# A helical minibinder against phosphoribosylanthranilate isomerase

The starting design was a 91-residue helical minibinder set against a loop-rich face of phosphoribosylanthranilate isomerase from Bacteroidota. All structures and binding outcomes described here were computed, and none was measured in an experiment.

Target sequence: MLKTKIIAADLRNLTDARYFAAWLVDYMSFNLSEESANLSKIKEIMDWVEGPIFSAQYTGLEDLQSIEAQLEALSINHLILGPFANENIINSEWQVTKTILLDDDIVELASDRTYIAQSTVTFSEFSQDKLNTLKKLCNSHSIYLDCGFSSADIHSILDIGITGLVLRGSEEEKVGVKSYEDLDEILEALED

Starting binder sequence: MRLFERFGGSLEDLAELFVDFFTELVELLRRGRLTRAERREIRRYQLFLSELARRFAGNEAIRERIAELARERGFVLDDDTFEAMRRMRAR

Predicted structure:
């Protein structure tokens, strides 16, 4: 069992999906904001993998009817929305996780909505003000952290009180070669 | 990138510049795995877009043109979204 929840974000192939499924991650998301999204490939991945809740990732700037059509085609009920998502999509009938930019001033958040707090700065480089902001958010909201970090940061990250982390699949190191070393180190540090 | 060196020009030029930078910002934020250079670009885009959004406050013509150009690219940029960009900061 992992010490925190995991969103395995922006999955593009069965290999990464199976990797995260073996770690029993809580969510898997597919990016549907791109024109090149391959719905049949996404359905194939979803058919092979059991356990996680599947999510559709949108910028939240798409046309609502287009989102409705894709969600119906995939039978997905959970959205991950970007930081600039339109209010009518945020307040839709779907279950929404909304991204906020931790690098910006944060005004007001809905008390019962889950958020992804995204930062362009790696965790080890967070200012004290950014750390205090994140800690305050975690005291009152369900927050997934999305930023660069290493396994050495895990203890400090968990002490903040986050709900979970956002992870992405590995990149090829060479043609046809994938390595999960960095992800293994992170997930091993999260093991009970 | 030399985004901050591009100033002035017609309402059309400014609106196009805004939408171009916004599109790139959204794509970079989606990727999540960013090089140091890409992280710096995001901060520069955030600062530039926030400054433009503040300068465009109260100018309906340019905001309407931005919304039109965004729609042509498949984006719905409404007043709430524009206001969120106005509040962006690099920290």
């Amino acid at each position: 069992m992992l010490k925190t929840k995991i969103i395995a974000a922006d999955l593009r192939n069965l290999t990464d999906a199976r990797y995260f499924a073996a770690w029993l991650v809580d969510y898997m998301s597919f990016n549907l904001s791109e024109e090149s999204a391959n719905l049949s490939k996404i359905k194939e991945i979803m058919d092979w993998v059991e356990g996680p809740i599947f999510s559709a990732q949108y910028t939240g700037l798409e046309d609502l009817q287009s989102i409705e059509a894709q969600l119906e085609a995939l039978s997905i009920n959970h959205l991950i929305l970007g930081p600039f998502a339109n209010e009518n999509i945020i307040n839709s009938e779907w279950q929404v996780t909304k991204t906020i930019l931790l690098d910006d001033d944060i005004v007001e958040l809905a008390s019962d909505r889950t958020y992804i707090a995204q930062s362009t700065v790696t965790f080890s480089e967070f200012s004290q003000d950014k750390l205090n902001t994140l800690k305050k958010l975690c005291n009152s909201h369900s927050i997934y952290l999305d930023c660069g970090f290493s396994s050495a940061d895990i203890h400090s990250i968990l002490d903040i009180g986050i709900t979970g982390l956002v992870l992405r699949g590995s990149e090829e190191e060479k043609v046809g070669v994938k390595s999960y070393e960095d992800l293994d180190e992170i997930l091993e540090a999260l093991e009970d | 990138m030399r985004l901050f060196e591009r100033f002035g020009g017609s309402l059309e030029d400014l609106a196009e510049l805004f939408v171009d930078f916004f599109t790139e910002l959204v794509e970079l934020l989606r990727r999540g795995r960013l090089t140091r250079a890409e992280r710096r670009e995001i901060r520069r885009y955030q600062l530039f877009l926030s400054e433009l959004a503040r300068r465009f406050a109260g100018n309906e013509a340019i905001r309407e043109r931005i919304a039109e150009l965004a729609r042509e690219r498949g984006f719905v940029l409404d007043d709430d979204t524009f206001e969120a960009m106005r509040r962006m900061r690099a920290r």

The binder gathered F22, L25 and V26 of helix 1, M85 of helix 4 and the nearby M88 around the target's F84. Binder F22 and F75 lay against target L61, while the backbone of binder V76 hydrogen-bonded to target L61 and N86. Binder arginines added polar links, including salt bridges from R30 to target E34 and from R89 to target D105. Each mutant was compared with its parent, the best design up to that point.

## 1. F22->L

With F22->L in helix 1, predicted affinity was essentially unchanged, and the parent was kept. Phenylalanine had rested against target L61 and F84, whereas leucine only grazed F84. The full reach of the ring was apparently dispensable.

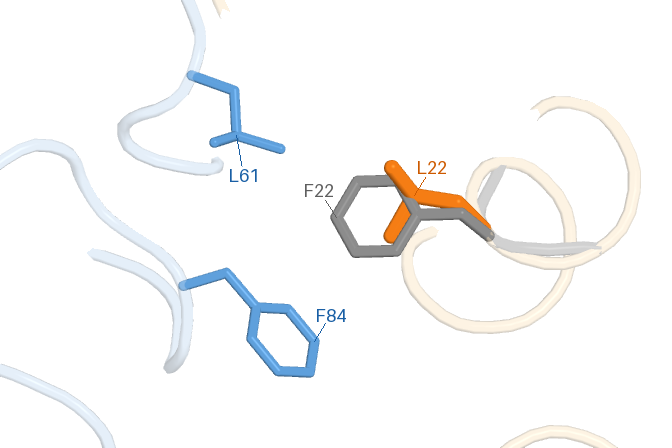
Binder F22->L beside target L61 and F84, with the old side chain in gray, the new one in orange and target residues in blue. In every panel, a dashed line is a polar contact in that particular model; some don't hold up in repeat predictions, and the text doesn't count them.

## 2. R31->D and R43->Y

The mutant carrying R31->D in helix 1 and R43->Y in helix 2 was predicted to bind worse. In the parent, the backbone of R31 had hydrogen-bonded to target R168, and R43 had brushed target T120 and V121. The mutant could not be placed reliably on the target, and neither substitution could be singled out as the cause.

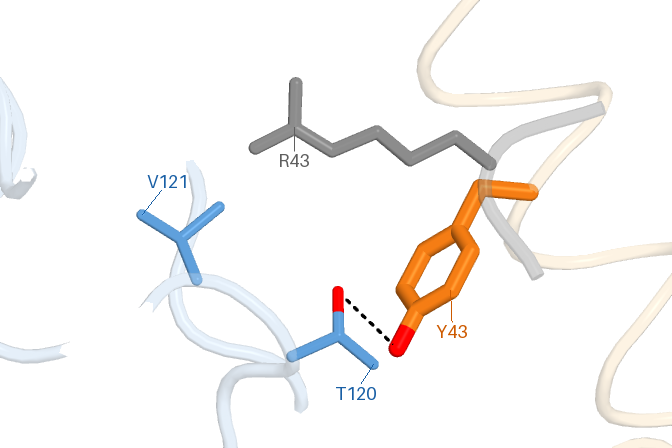
Binder R43->Y near target T120 and V121.

## 3. A37->S and R91->A

Together, A37->S in helix 2 and R91->A at the C-terminus improved the modelled interface, and this mutant became the parent. Position 37 had no persistent contact in either form. R91 had leaned on target D103, while alanine only skimmed target D103, T120 and V121. Elsewhere, binder A84 gained contact with target F84, and binder V76 lost its packing against target N86. A smaller terminal residue may have let helix 4 settle differently, but the two substitutions were not tested separately.

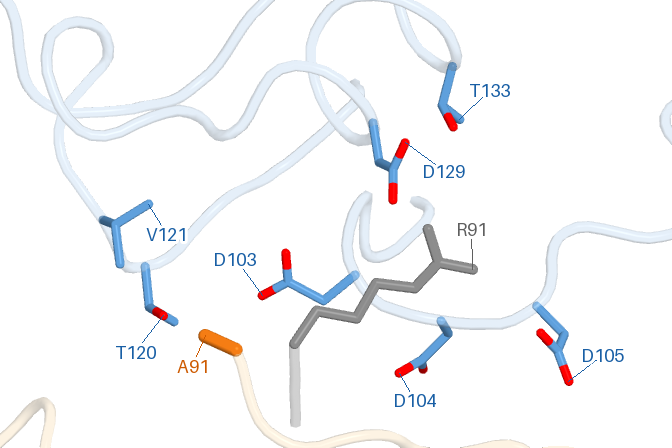
Binder R91->A with surrounding target residues, including D103, T120 and V121.

## 4. I42->V

Predicted affinity rose with I42->V in helix 2, and the substitution was carried forward. Isoleucine had pressed against target T120, which valine, one carbon smaller, scarcely reached. No new contact appeared to account for the gain.

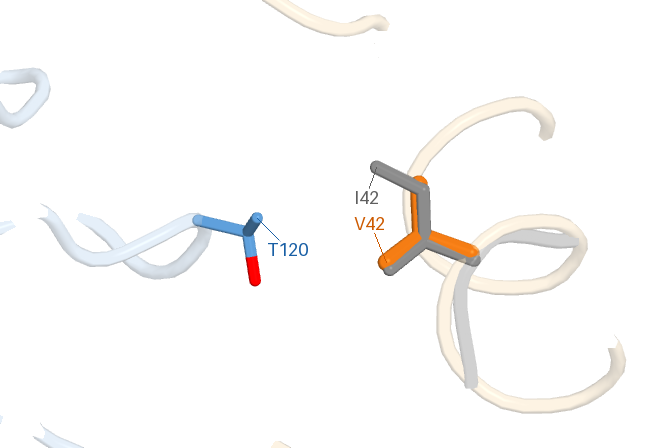
Binder I42->V beside target T120.

## 5. R89->I

The substitution R89->I, in the binder's tail, was predicted to weaken binding. Isoleucine preserved the backbone hydrogen bond to target D104 but lost arginine's packing against that residue and its salt bridge to target D105. A hydrocarbon side chain was probably a poor partner for this acidic loop.

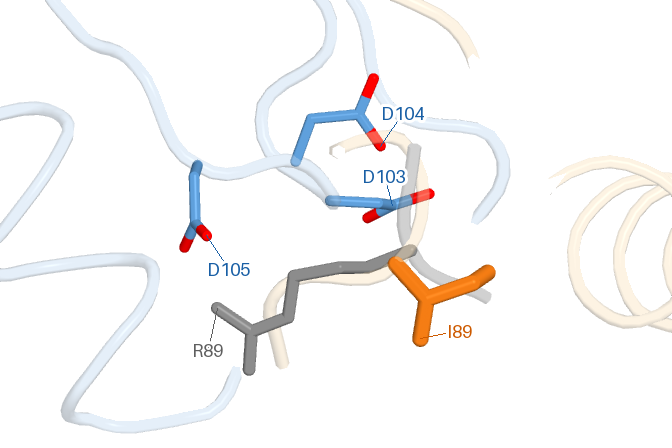
Binder R89->I at target D103, D104 and D105.

## 6. M88->R

The modelled interface deteriorated sharply with M88->R, just beyond helix 4. Methionine had lain against target F84 and D104. Arginine still met F84 and formed a salt bridge with D104, but in helix 1, binder R30 lost its contacts with target D10, R12 and N31. The new ion pair may have come at the cost of disturbing how the whole binder sat.

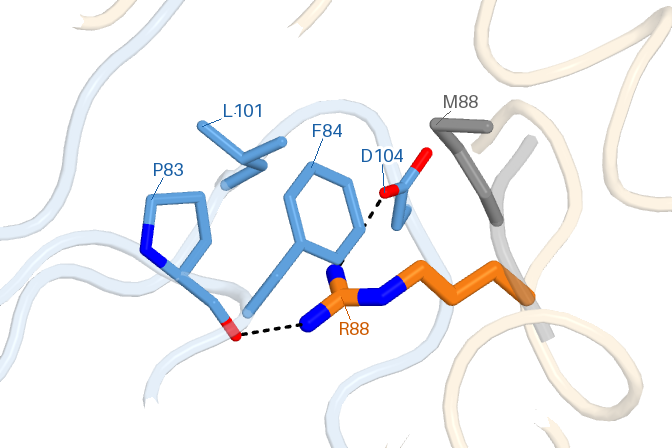
Binder M88->R among target P83, F84, L101 and D104.

## 7. D78->Y and A84->T

Combining D78->Y, in the loop before helix 4, with A84->T, within that helix, gave what was expected to be a weaker binder. Light contacts became closer ones: tyrosine lay against target N86, and threonine against target F84, which binder L29 now also met. This added packing did not explain the decline.

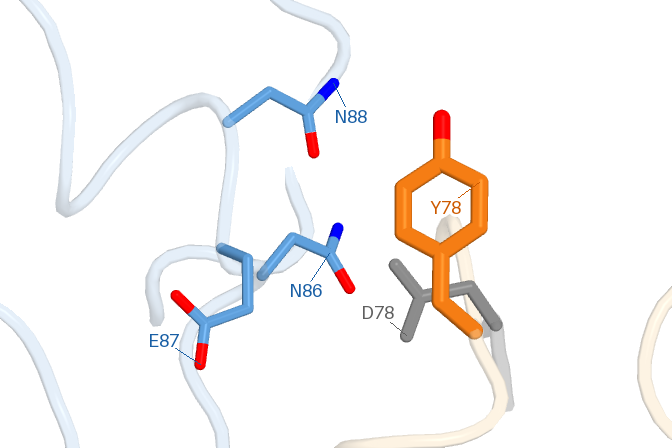
Binder D78->Y near target N86, E87 and N88.

## 8. V76->P

Predicted affinity fell steeply with the loop substitution V76->P, and no dependable bound arrangement emerged. Valine had used its backbone to hydrogen-bond with target L61 and N86. Proline lacks an amide hydrogen and restricts backbone geometry, so it probably disrupted that pairing.

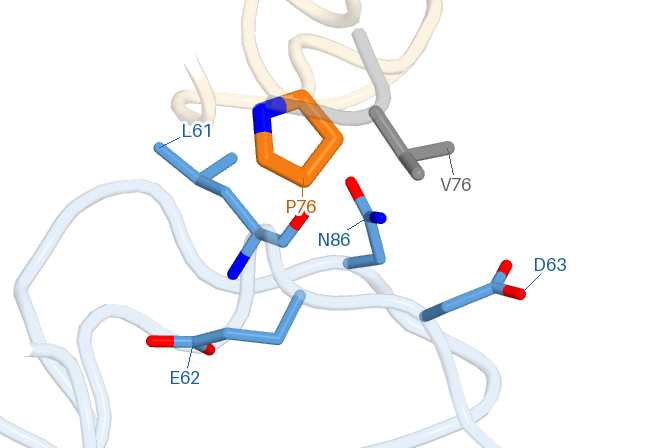
Binder V76->P, laid onto the parent's pose, beside target L61, E62, D63 and N86.

## 9. F22->V

The F22->V mutant was predicted to bind far worse. Phenylalanine had spanned target L61 and F84, but with valine the binder's placement was uncertain. Since leucine had been tolerated in an earlier parent, loss of aromaticity alone was an unlikely cause. Valine may have been too short, or its beta-branched shape ill suited to this part of helix 1.

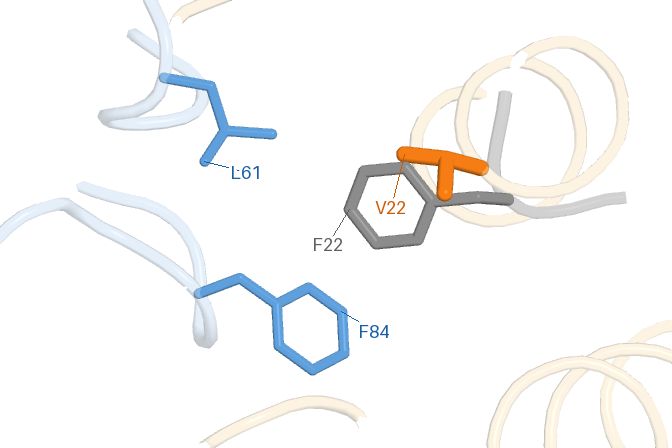
Binder F22->V with target L61 and F84.

## 10. R71->H and M88->Y

Pairing R71->H in helix 3 with M88->Y was predicted to weaken binding greatly. Histidine gave up arginine's salt bridge to target D63. Tyrosine kept methionine's contacts with target F84 and D104 and also reached target L101, while binder L29 lost its hold on both L101 and target Q118. The contacts of binder R30 shifted too. The bulky ring may have displaced helix 1, although this mutant could not separate the two substitutions.

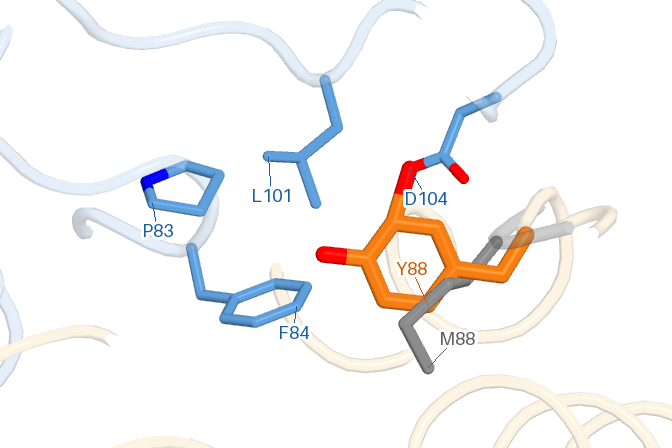
Binder M88->Y among target P83, F84, L101 and D104.

## 11. F75->Q

The loop substitution F75->Q left predicted affinity about level and was not adopted. Phenylalanine had rested on target L61, which glutamine touched only lightly. That side-chain contact seemed to contribute little.

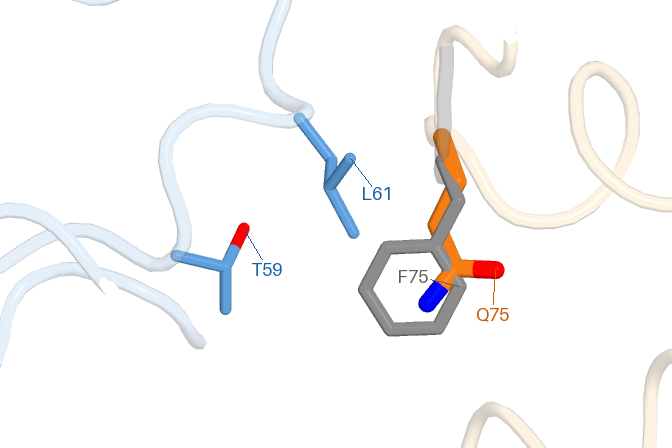
Binder F75->Q near target T59 and L61.

## 12. R71->A

The R71->A mutant was expected to bind about as well as the parent, which was retained. Alanine removed the salt bridge to target D63, perhaps at little cost because exposed ion pairs compete with water. This suggested that M88->Y had been the more damaging substitution in mutant 10, though histidine was never tried alone.

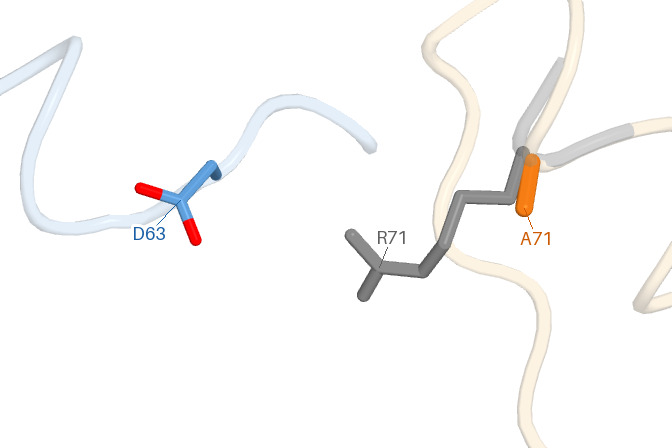
Binder R71->A opposite target D63.

## 13. R89->N

With R89->N, predicted affinity fell. Like isoleucine, asparagine kept the backbone hydrogen bond to target D104 but lost the packing there and the salt bridge to target D105. A hydrogen bond gained between binder R39 and the backbone of target T120 did not compensate. Polarity alone seemed no substitute for arginine's length and charge.

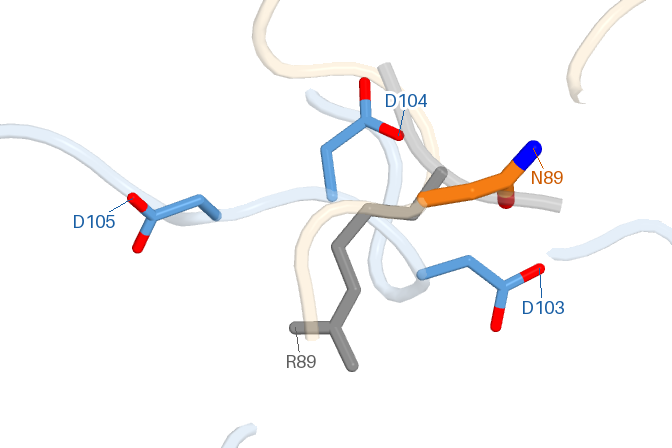
Binder R89->N at target D103, D104 and D105.

## 14. R31->W and D78->S

The modelled interface deteriorated when R31->W accompanied D78->S. Position 31 exchanged its backbone hydrogen bond to target R168 for packing against target R12. Serine gained a hydrogen bond to target N86, and binder L29 met target F84. The lost link to R168 may have outweighed these gains, but neither position was ever changed alone.

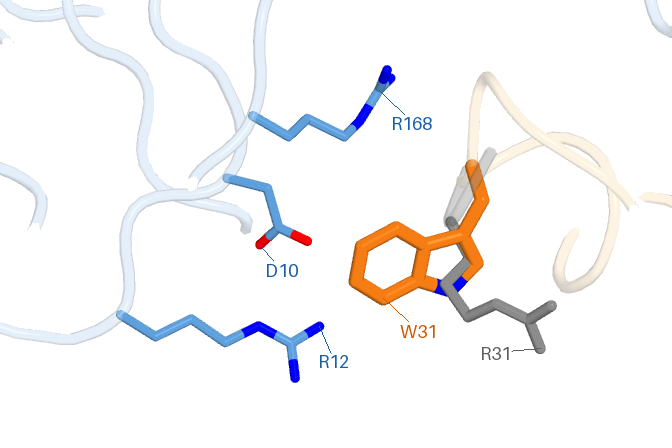
Binder R31->W near target D10, R12 and R168.

## 15. V76->E

The V76->E mutant was expected to be a weaker binder. The backbone hydrogen bonds to target L61 and N86 survived, which may be why it fared less badly than the proline mutant. No lost contact explained the decline, though repulsion from the target's nearby E62 and D63 was a possibility.

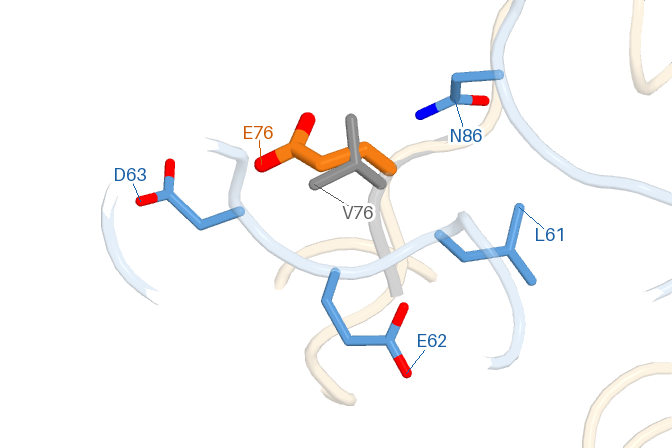
Binder V76->E beside target L61, E62, D63 and N86.

## 16. M85->I

Predicted affinity rose sharply with M85->I in helix 4, and the substitution was kept. Both side chains lay against target F84, while binder R87 lost contact with target V107, and binder M88 with target D104. The less flexible isoleucine may have fitted the aromatic ring better, but the contacts alone did not explain so large a gain.

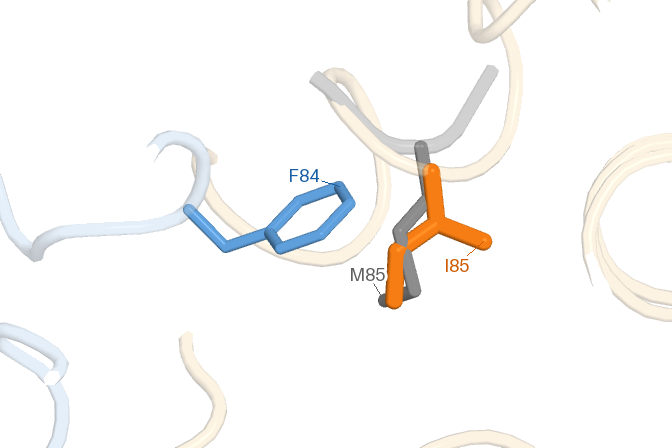
Binder M85->I against target F84.

## The final design and the target's preferences

Mutant 16 was the best design overall. It carried A37->S, I42->V, M85->I and R91->A, had a confidently modelled interface, and was predicted to bind far better than the starting design.

Final binder sequence: MRLFERFGGSLEDLAELFVDFFTELVELLRRGRLTRSERREVRRYQLFLSELARRFAGNEAIRERIAELARERGFVLDDDTFEAIRRMRAA

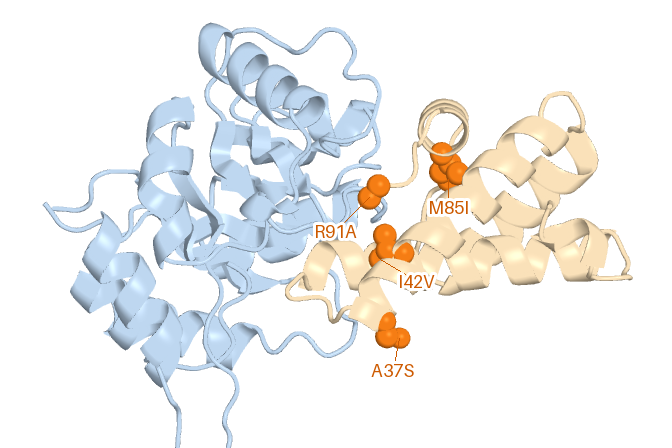
The final complex, with the target in pale blue, the binder in pale orange and side chains that differ from the start as orange spheres.

The predictions favored a hydrophobic cradle for the target's F84, formed by binder positions 22, 25, 26, 85 and 88. Shape mattered within it: isoleucine surpassed methionine at 85, phenylalanine or leucine served at 22, and methionine was the best residue tried at 88. Beyond the cradle, they favored binder V76, with its backbone free to pair with target L61 and N86, binder R89 facing the target's acidic D103 to D105 loop, and the smaller valine at binder position 42. The side chains of binder R71 and F75 could be replaced with little predicted effect.

The binder substitutions to avoid were valine at 22, proline or glutamate at 76, neutral replacements at 89, and arginine or probably tyrosine at 88. Changes at binder positions 31 and 78 also warranted caution, although they were only tried in pairs. Extra contacts were no guarantee of higher predicted affinity, and every gain came from small or conservative replacements that left the central contacts in place.